# Antibody variants against a Selenomonas excisionase-family protein

A surface rich in arginine and lysine poses a mixed chemical problem. The charged tips of these side chains need water or polar partners, while their long stems, together with nearby valines and a tyrosine, offer nonpolar surface to bury. Such a site was the target here, on an excisionase-family DNA binding domain-containing protein from Selenomonas, and the binder was an antibody Fv.

Target sequence: MLYEQKILLTVKEFAKVSGLGETCIRNLVRVDGFPVLKNGRKYMIHRQAADKWLEEQAKGTGGHRAAV

Starting antibody: VH: QVQLVQSGAEVKKPGASVKVSCKASGYTFTSYGINWVRQAPGQGLEWMGWINPGSGDTDYAQKVQGRVTMTADTSTSTAYMDLRSLRSDDTAVYYCAREMHSKSEDGKQVWGQGTTVTVSS VL: DIVMTQTPLSLSVTPGQPASISCKSSQSLVDSDGFITLEWYLQKPGQPPQLLIYEGSFRASGVPDRFSGSGSGTDFTLKISRVEAEDVGIYYCMQGSEGTSTFGQGTKVEIK

Predicted structure:
Amino acid sequence: MLYEQKILLTVKEFAKVSGLGETCIRNLVRVDGFPVLKNGRKYMIHRQAADKWLEEQAKGTGGHRAAV
Amino acid sequence: QVQLVQSGAEVKKPGASVKVSCKASGYTFTSYGINWVRQAPGQGLEWMGWINPGSGDTDYAQKVQGRVTMTADTSTSTAYMDLRSLRSDDTAVYYCAREMHSKSEDGKQVWGQGTTVTVSS
Amino acid sequence: DIVMTQTPLSLSVTPGQPASISCKSSQSLVDSDGFITLEWYLQKPGQPPQLLIYEGSFRASGVPDRFSGSGSGTDFTLKISRVEAEDVGIYYCMQGSEGTSTFGQGTKVEIK
């Protein structure tokens, strides 16, 4: 709730607002295209870009699946 | 094309100070942290500290806490390490190194060439 | 500061044979976001160090796949599946936990 106005979130903070687990998000920061940057030594997730990225992944789920 | 170029060798007496420079080029200086690492002759690597050039935030190794100041000049893209009250066991090669960012295409770790500081009585 | 202990301190390897280096930390190297902060470095003779492995197990760009890192918590291992002549040098583990960093004492790898 309080993190809705923050531009940059830690893994723990993004877990609270996204509904994703911390382990999942730790894996996501390594995925090409996931909107993360370094602030010093910490991974910081750009909230709005990450929300949009997740939206695009959900819309494109069929496009990422192997042909059956 | 990312480069860190360090200042030249220094010879100092005990009790003096040394200020080593590390000029960055080829990237956005304020976006990457800079580590300082030294190596005494025939010895292993010793981490000295770190600076975030964007914020000015620093962390220092406990062994040198109180004797070291790390700064960054964003107008010249240059990091500095100032070590005071020099002792003979501060004789070493001093390196600056840009942190790696795994998500950036040009985000690999980059090291300066090293600066030899000799402290002799 | 977190103490990093490497074993062995010296290693002679026949070319083409595997090598294994251990690094133990005095505290867990899992940061507040759950990332492993352990790195492995190689310093070849006369050169600055170069990063091999970050976050415990991920190879840095350009590092051959014969290098692999494993472990978690306080116990970490670097393996070289087939040692080549260019792999000669001193290997260091380093922790980059919140605040400060610490190197291990180094492991010299040479060809016999």

All structures were modelled, and all effects on binding were computed from those models rather than measured. Numbering is sequential along each chain, with antibody residues marked heavy or light. Each step was compared with the parent sequence, meaning the best design up to that point.

## Light Phe35 to Arg

Light Phe35, in CDR-L1, lay against target Val11, Arg26, Val29, Arg30 and Tyr43. With arginine there, predicted affinity was far lower. The variant could not be placed reliably on the target, but a positive charge was probably a poor match for a partly nonpolar patch flanked by arginines.

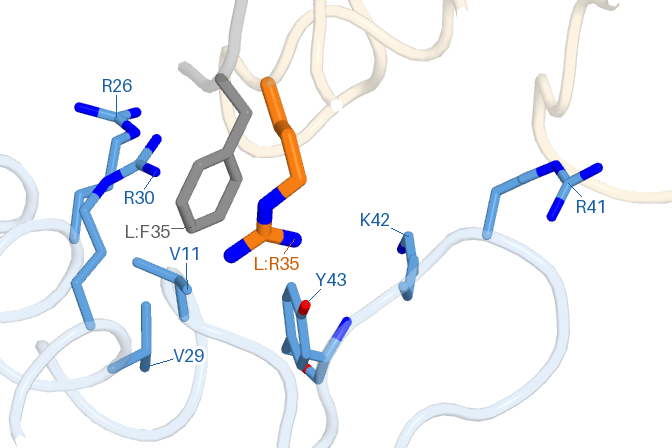
Light Phe35 (gray) to Arg (orange), with target residues including Val11, Arg26, Val29, Arg30 and Tyr43 in blue. Only one of the repeated predictions is pictured each time, with dashes for its possible hydrogen bonds; a bond that most other predictions lack is treated as absent in the text.

## Light Gly34 to Glu and light Phe35 to Glu

This step replaced the same ring along with light Gly34, which only grazed target Arg26. The modelled interaction got much weaker, and no dependable binding geometry emerged. Acids might seem suited to a basic site, but they apparently could not make up for losing the ring, the glycine's backbone freedom, or both.

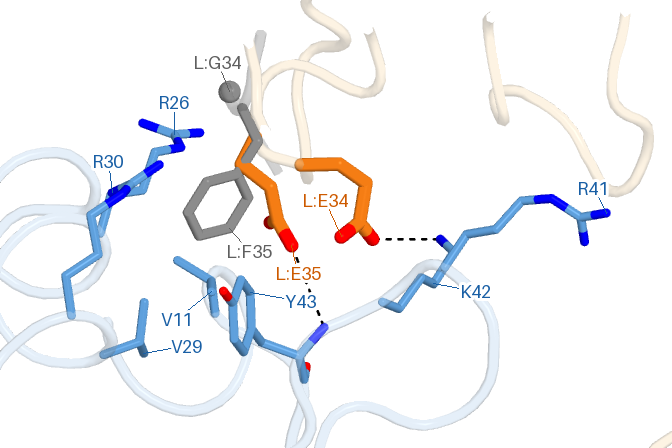
Light Gly34 to Glu and Phe35 to Glu, shown with target residues including Val11, Arg26 and Arg30.

## Heavy Lys103 to Glu and light Glu55 to Tyr

Heavy Lys103, in CDR-H3, hydrogen-bonded to the backbone of target Val31 and touched target Val36. Light Glu55, in CDR-L2, formed a salt bridge with target Arg30 and both leaned on and hydrogen-bonded to target Tyr43. Changing the pair was predicted to be severely damaging, and left the complex uncertain. Loss of the salt bridge was a plausible cause, though the charge reversal could also have contributed.

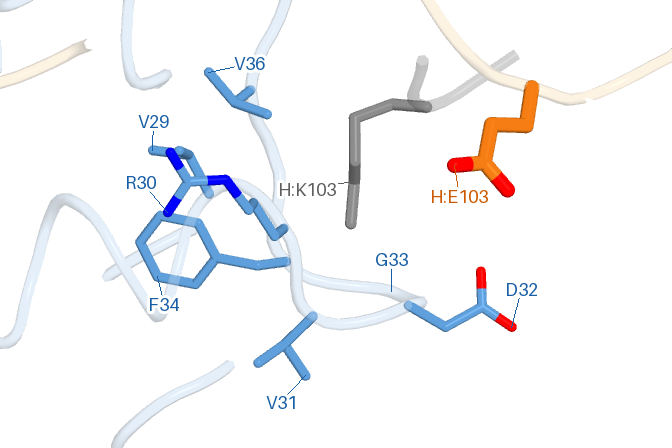
Heavy Lys103 to Glu, overlaid on the parent's pose, with target residues including Val31, Asp32 and Val36.

## Light Asp33 to Asn and light Ser101 to Gln

Light Asp33, in CDR-L1, touched target Val11, hydrogen-bonded to the backbone of target Lys12 and paired with the charge of target Lys42, while its own backbone bonded to target Arg26. Light Ser101, in CDR-L3, hydrogen-bonded to target Arg41. The predicted effect was strongly negative, with no trustworthy structure to inspect. Asparagine keeps aspartate's shape without its charge, and glutamine needs more room than serine, so either could have been responsible.

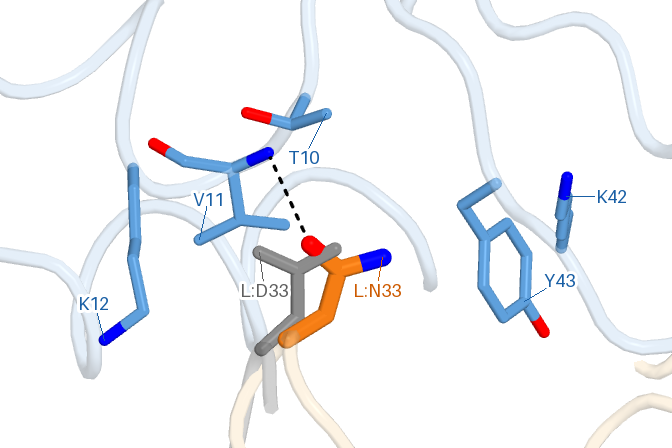
Light Asp33 to Asn, with target Thr10, Val11, Lys12, Lys42 and Tyr43.

## Heavy Lys103 to Ser

Here the lysine that reached target Val31 and Val36 was changed alone. Serine was predicted to be tolerated, with essentially no change, and the parent sequence was retained.

The serine hydrogen-bonded to the backbone at target Gly33 and Phe34. Heavy His101 shifted from target Lys38 to Val36, heavy Ser102 gained a bond to the backbone of target Val29, and light Glu55 lost its packing against target Tyr43. Gains and losses seemed to cancel, suggesting that the lysine's charge was dispensable.

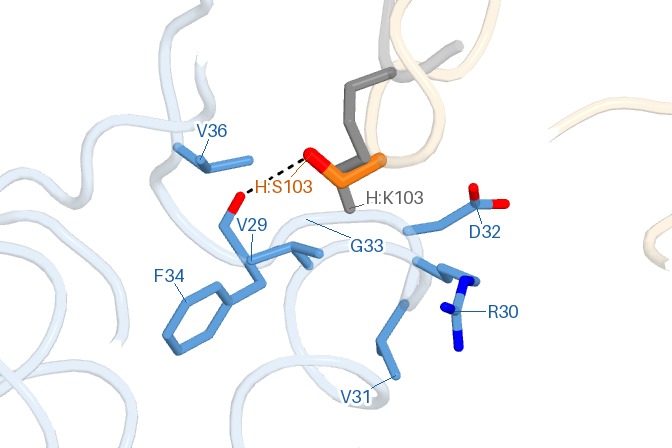
Heavy Lys103 to Ser, with target residues including Val31, Gly33, Phe34 and Val36.

## Heavy Ser102 to Pro

Heavy Ser102, in CDR-H3, made a hydrogen bond to target Tyr43. Predicted affinity was higher with proline, and this variant became the parent sequence. The proline ring rested against that tyrosine, while heavy Asn35 lost its hydrogen bond to target Arg41. Nonpolar contact and a stiffer loop may have outweighed the lost polar bonds.

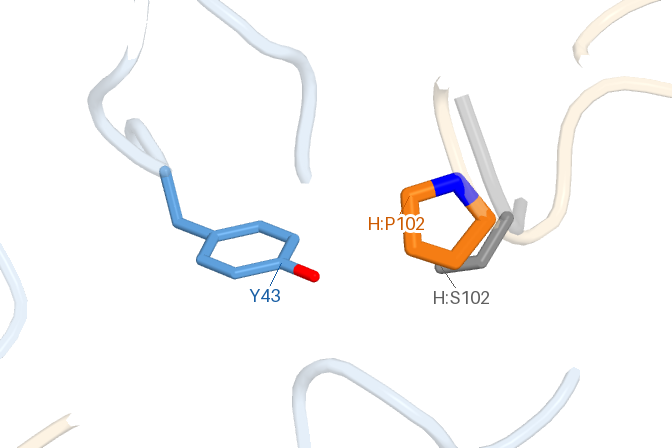
Heavy Ser102 to Pro, beside target Tyr43.

## Light Phe35 to Glu

In the new parent, light Phe35 contacted target Val11, Arg26, Val29 and Tyr43. Glutamate, now without a change at light Gly34, made the modelled interaction far weaker. Its contacts could not be assigned, but this substitution was enough on its own, probably because a carboxylate cannot replace a ring's nonpolar packing.

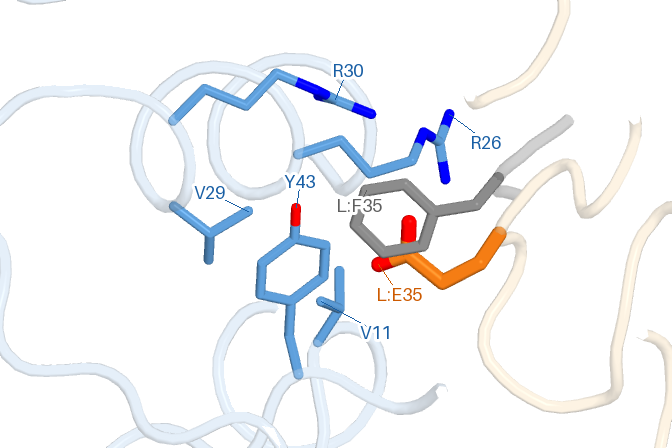
Light Phe35 to Glu, with target Val11, Arg26, Val29, Arg30 and Tyr43.

## Light Thr37 to Met and light Ser97 to Leu

Light Thr37, in CDR-L1, had no consistent contact with the target, and light Ser97, in CDR-L3, bonded through its backbone to target Arg41. Together the substitutions were predicted to be advantageous, and both were carried forward.

The methionine lay against target Arg41, which the leucine only brushed. That arginine gained hydrogen bonds to light Ser101 and the backbone of light Thr100, and lost one to the backbone of light Gly99. A better fit around the arginine was the likely explanation, though neither substitution could be credited separately.

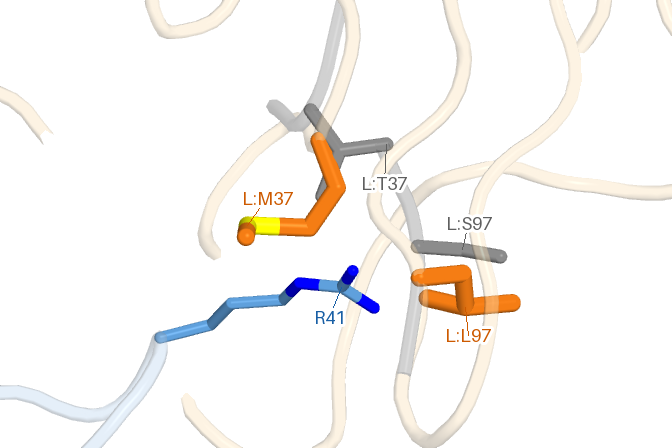
Light Thr37 to Met and Ser97 to Leu, with target Arg41.

## Light Phe35 to Trp

This substitution enlarged the aromatic group facing target Val11, Arg26, Val29 and Tyr43. Predicted affinity fell steeply. Tryptophan reached the same residues, but light Asp33 lost its salt bridge to target Lys42, and heavy Lys103 lost a contact it had by then with target Arg30. The bulkier ring may have pushed the surrounding interface out of register.

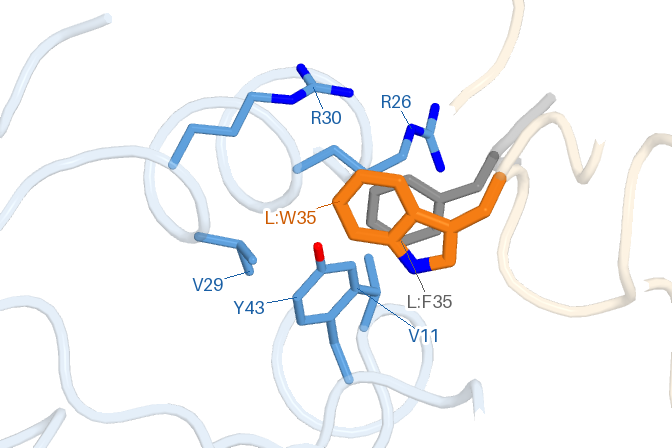
Light Phe35 to Trp, among target Val11, Arg26, Val29, Arg30 and Tyr43.

## Light Asp33 to Met

Methionine replaced the aspartate that engaged target Val11, Lys12, Arg26 and Lys42. The change was predicted to be highly damaging, and the model settled on no convincing arrangement. Methionine can neither form a salt bridge nor readily accept a hydrogen bond. Loss of the carboxylate would explain this result and would also fit the earlier variant containing asparagine.

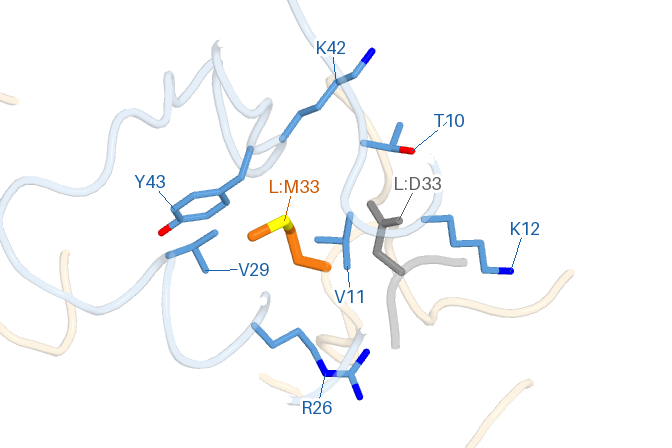
Light Asp33 to Met, with target residues including Val11, Lys12, Arg26 and Lys42.

## Light Asp31 to Gly and light Met37 to Ile

In this parent, light Asp31 of CDR-L1 formed a salt bridge with target Lys42, and light Met37 touched target Arg41. Replacing both had a large negative predicted effect.

Isoleucine still met the arginine, but glycine made no stable contact. Target Lys42 also lost its bonds to light Ser32 and Asp33, and target Arg41 its bond to the light Gly96 backbone. New contacts from heavy Asn52 to target Asn39 and heavy Glu99 to target Gly40 evidently did not compensate. The polar network around the lysine seemed to have unravelled, although either substitution could have disturbed the loop.

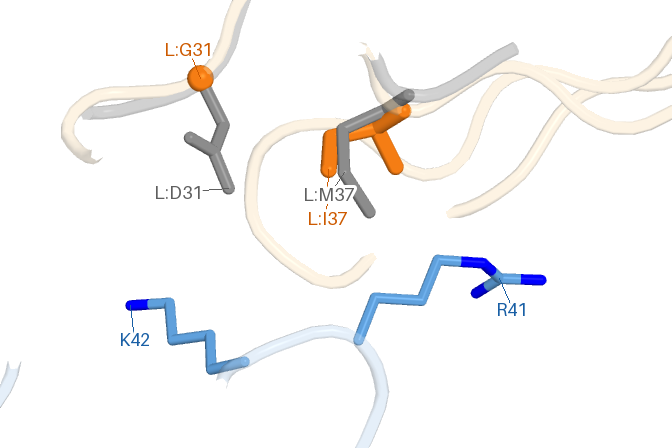
Light Asp31 to Gly and Met37 to Ile, with target Arg41 and Lys42.

## Heavy Lys103 to Phe

Heavy Lys103 now lay along target Arg30 and Val36 and bonded to the backbone at target Val31 and Phe34. With phenylalanine the modelled interaction got stronger, and the substitution joined the parent sequence.

The ring nestled against target Val36, Leu37, Lys38 and Tyr43, and the residue's backbone bonded to that of target Gly33. Heavy Pro102 and light Tyr54 gained contact with target Arg30, although heavy Glu105 came near the like charge of target Asp32. Serine had made the same backbone bond in an earlier parent without benefit, so the added nonpolar packing probably supplied the gain.

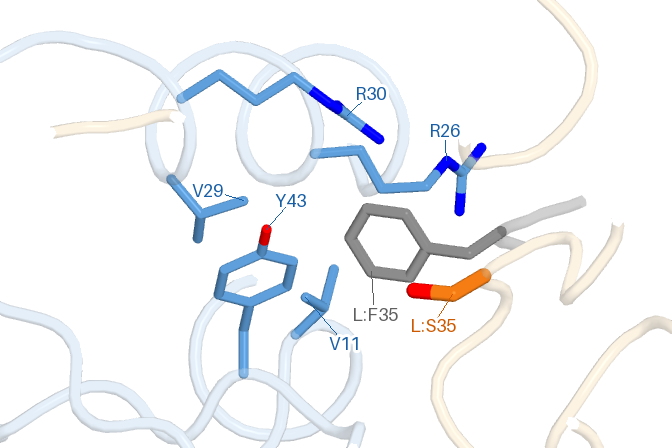
Light Phe35 to Ser, the step taken just before the heavy-chain substitution, with target Val11, Arg26, Val29, Arg30 and Tyr43.

## Light Phe35 to Ser

In that preceding step, on the parent that still carried heavy Lys103, serine replaced the ring contacting target Val11, Arg26, Val29 and Tyr43. Predicted affinity was much lower, and no reliable complex formed in the model. A small polar side chain presumably left the patch uncovered. Light Phe35 was therefore still in place when heavy Phe103 was introduced.

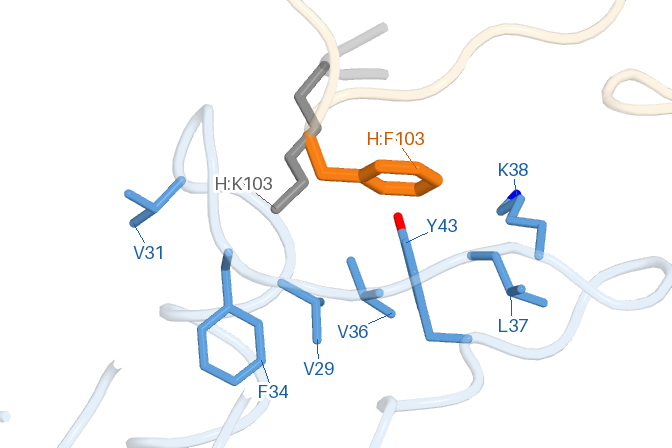
Heavy Lys103 to Phe, with target residues including Val36, Leu37, Lys38 and Tyr43.

## Heavy Ser104 to Lys

In the parent carrying heavy Phe103, the adjacent Ser104 made only glancing contact with target Asp32. Lysine weakened the modelled interaction. It found no steady partner, heavy Phe103 lost its contacts with target Gly33 and Leu37, and heavy Pro102 left target Arg30. Light Asp31 regained a salt bridge to target Lys42, but the apparent shift in CDR-H3 probably cost more.

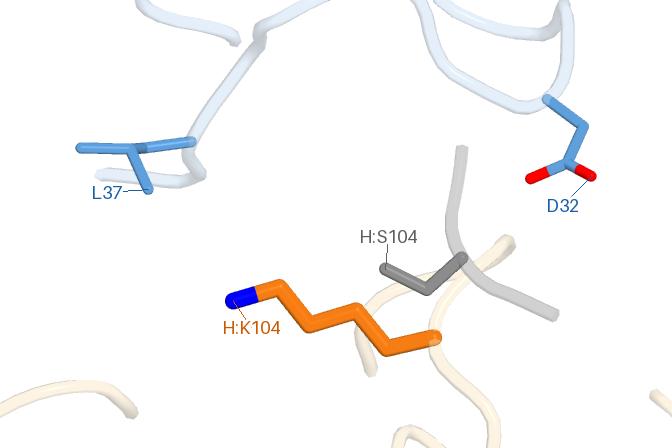
Heavy Ser104 to Lys, with target Asp32 and Leu37.

## Light Ser32 to Pro

Light Ser32, in CDR-L1, bonded to target Lys12 through its backbone and to target Lys42 through its hydroxyl. The predicted effect of proline was negative. The backbone bond survived, so the missing hydroxyl was the simplest explanation.

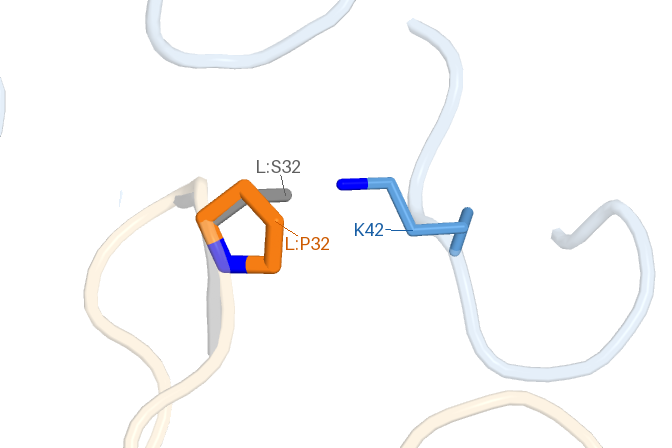
Light Ser32 to Pro, beside target Lys42.

## What the predictions favored

The best design combined heavy Ser102 to Pro, heavy Lys103 to Phe, light Thr37 to Met and light Ser97 to Leu. Its predicted affinity was far higher than that of the starting antibody, and its interface was modelled with confidence.

Final antibody: VH: QVQLVQSGAEVKKPGASVKVSCKASGYTFTSYGINWVRQAPGQGLEWMGWINPGSGDTDYAQKVQGRVTMTADTSTSTAYMDLRSLRSDDTAVYYCAREMHPFSEDGKQVWGQGTTVTVSS VL: DIVMTQTPLSLSVTPGQPASISCKSSQSLVDSDGFIMLEWYLQKPGQPPQLLIYEGSFRASGVPDRFSGSGSGTDFTLKISRVEAEDVGIYYCMQGLEGTSTFGQGTKVEIK

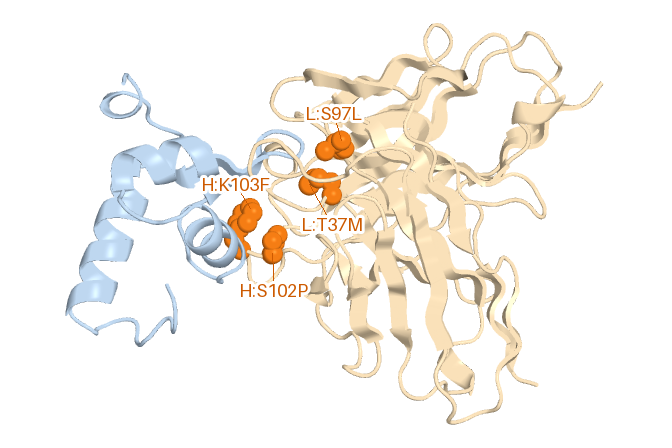
The final complex, with the target pale blue, the antibody pale orange and side chains that differ from the start as orange spheres.

The predictions favored phenylalanine at light 35 against target Val11, Arg26, Val29 and Tyr43, with light Asp33 and Ser32 supplying a carboxylate and a hydroxyl to target Lys42. In CDR-H3 they favored nonpolar packing, with heavy Pro102 against target Tyr43 and heavy Phe103 along the target strand from Val36 to Lys38. Light Met37 and Leu97 were favored as a pair. Light Asp31, Glu55 and Ser101 also looked worth keeping, though each was changed only alongside another residue.

The models argued against charged, small or larger side chains at light 35, against removing polar partners from target Lys42, and against lysine at heavy 104. On this basic surface, they favored acids where a specific polar partner was waiting, and well-fitted rings over the nonpolar patches.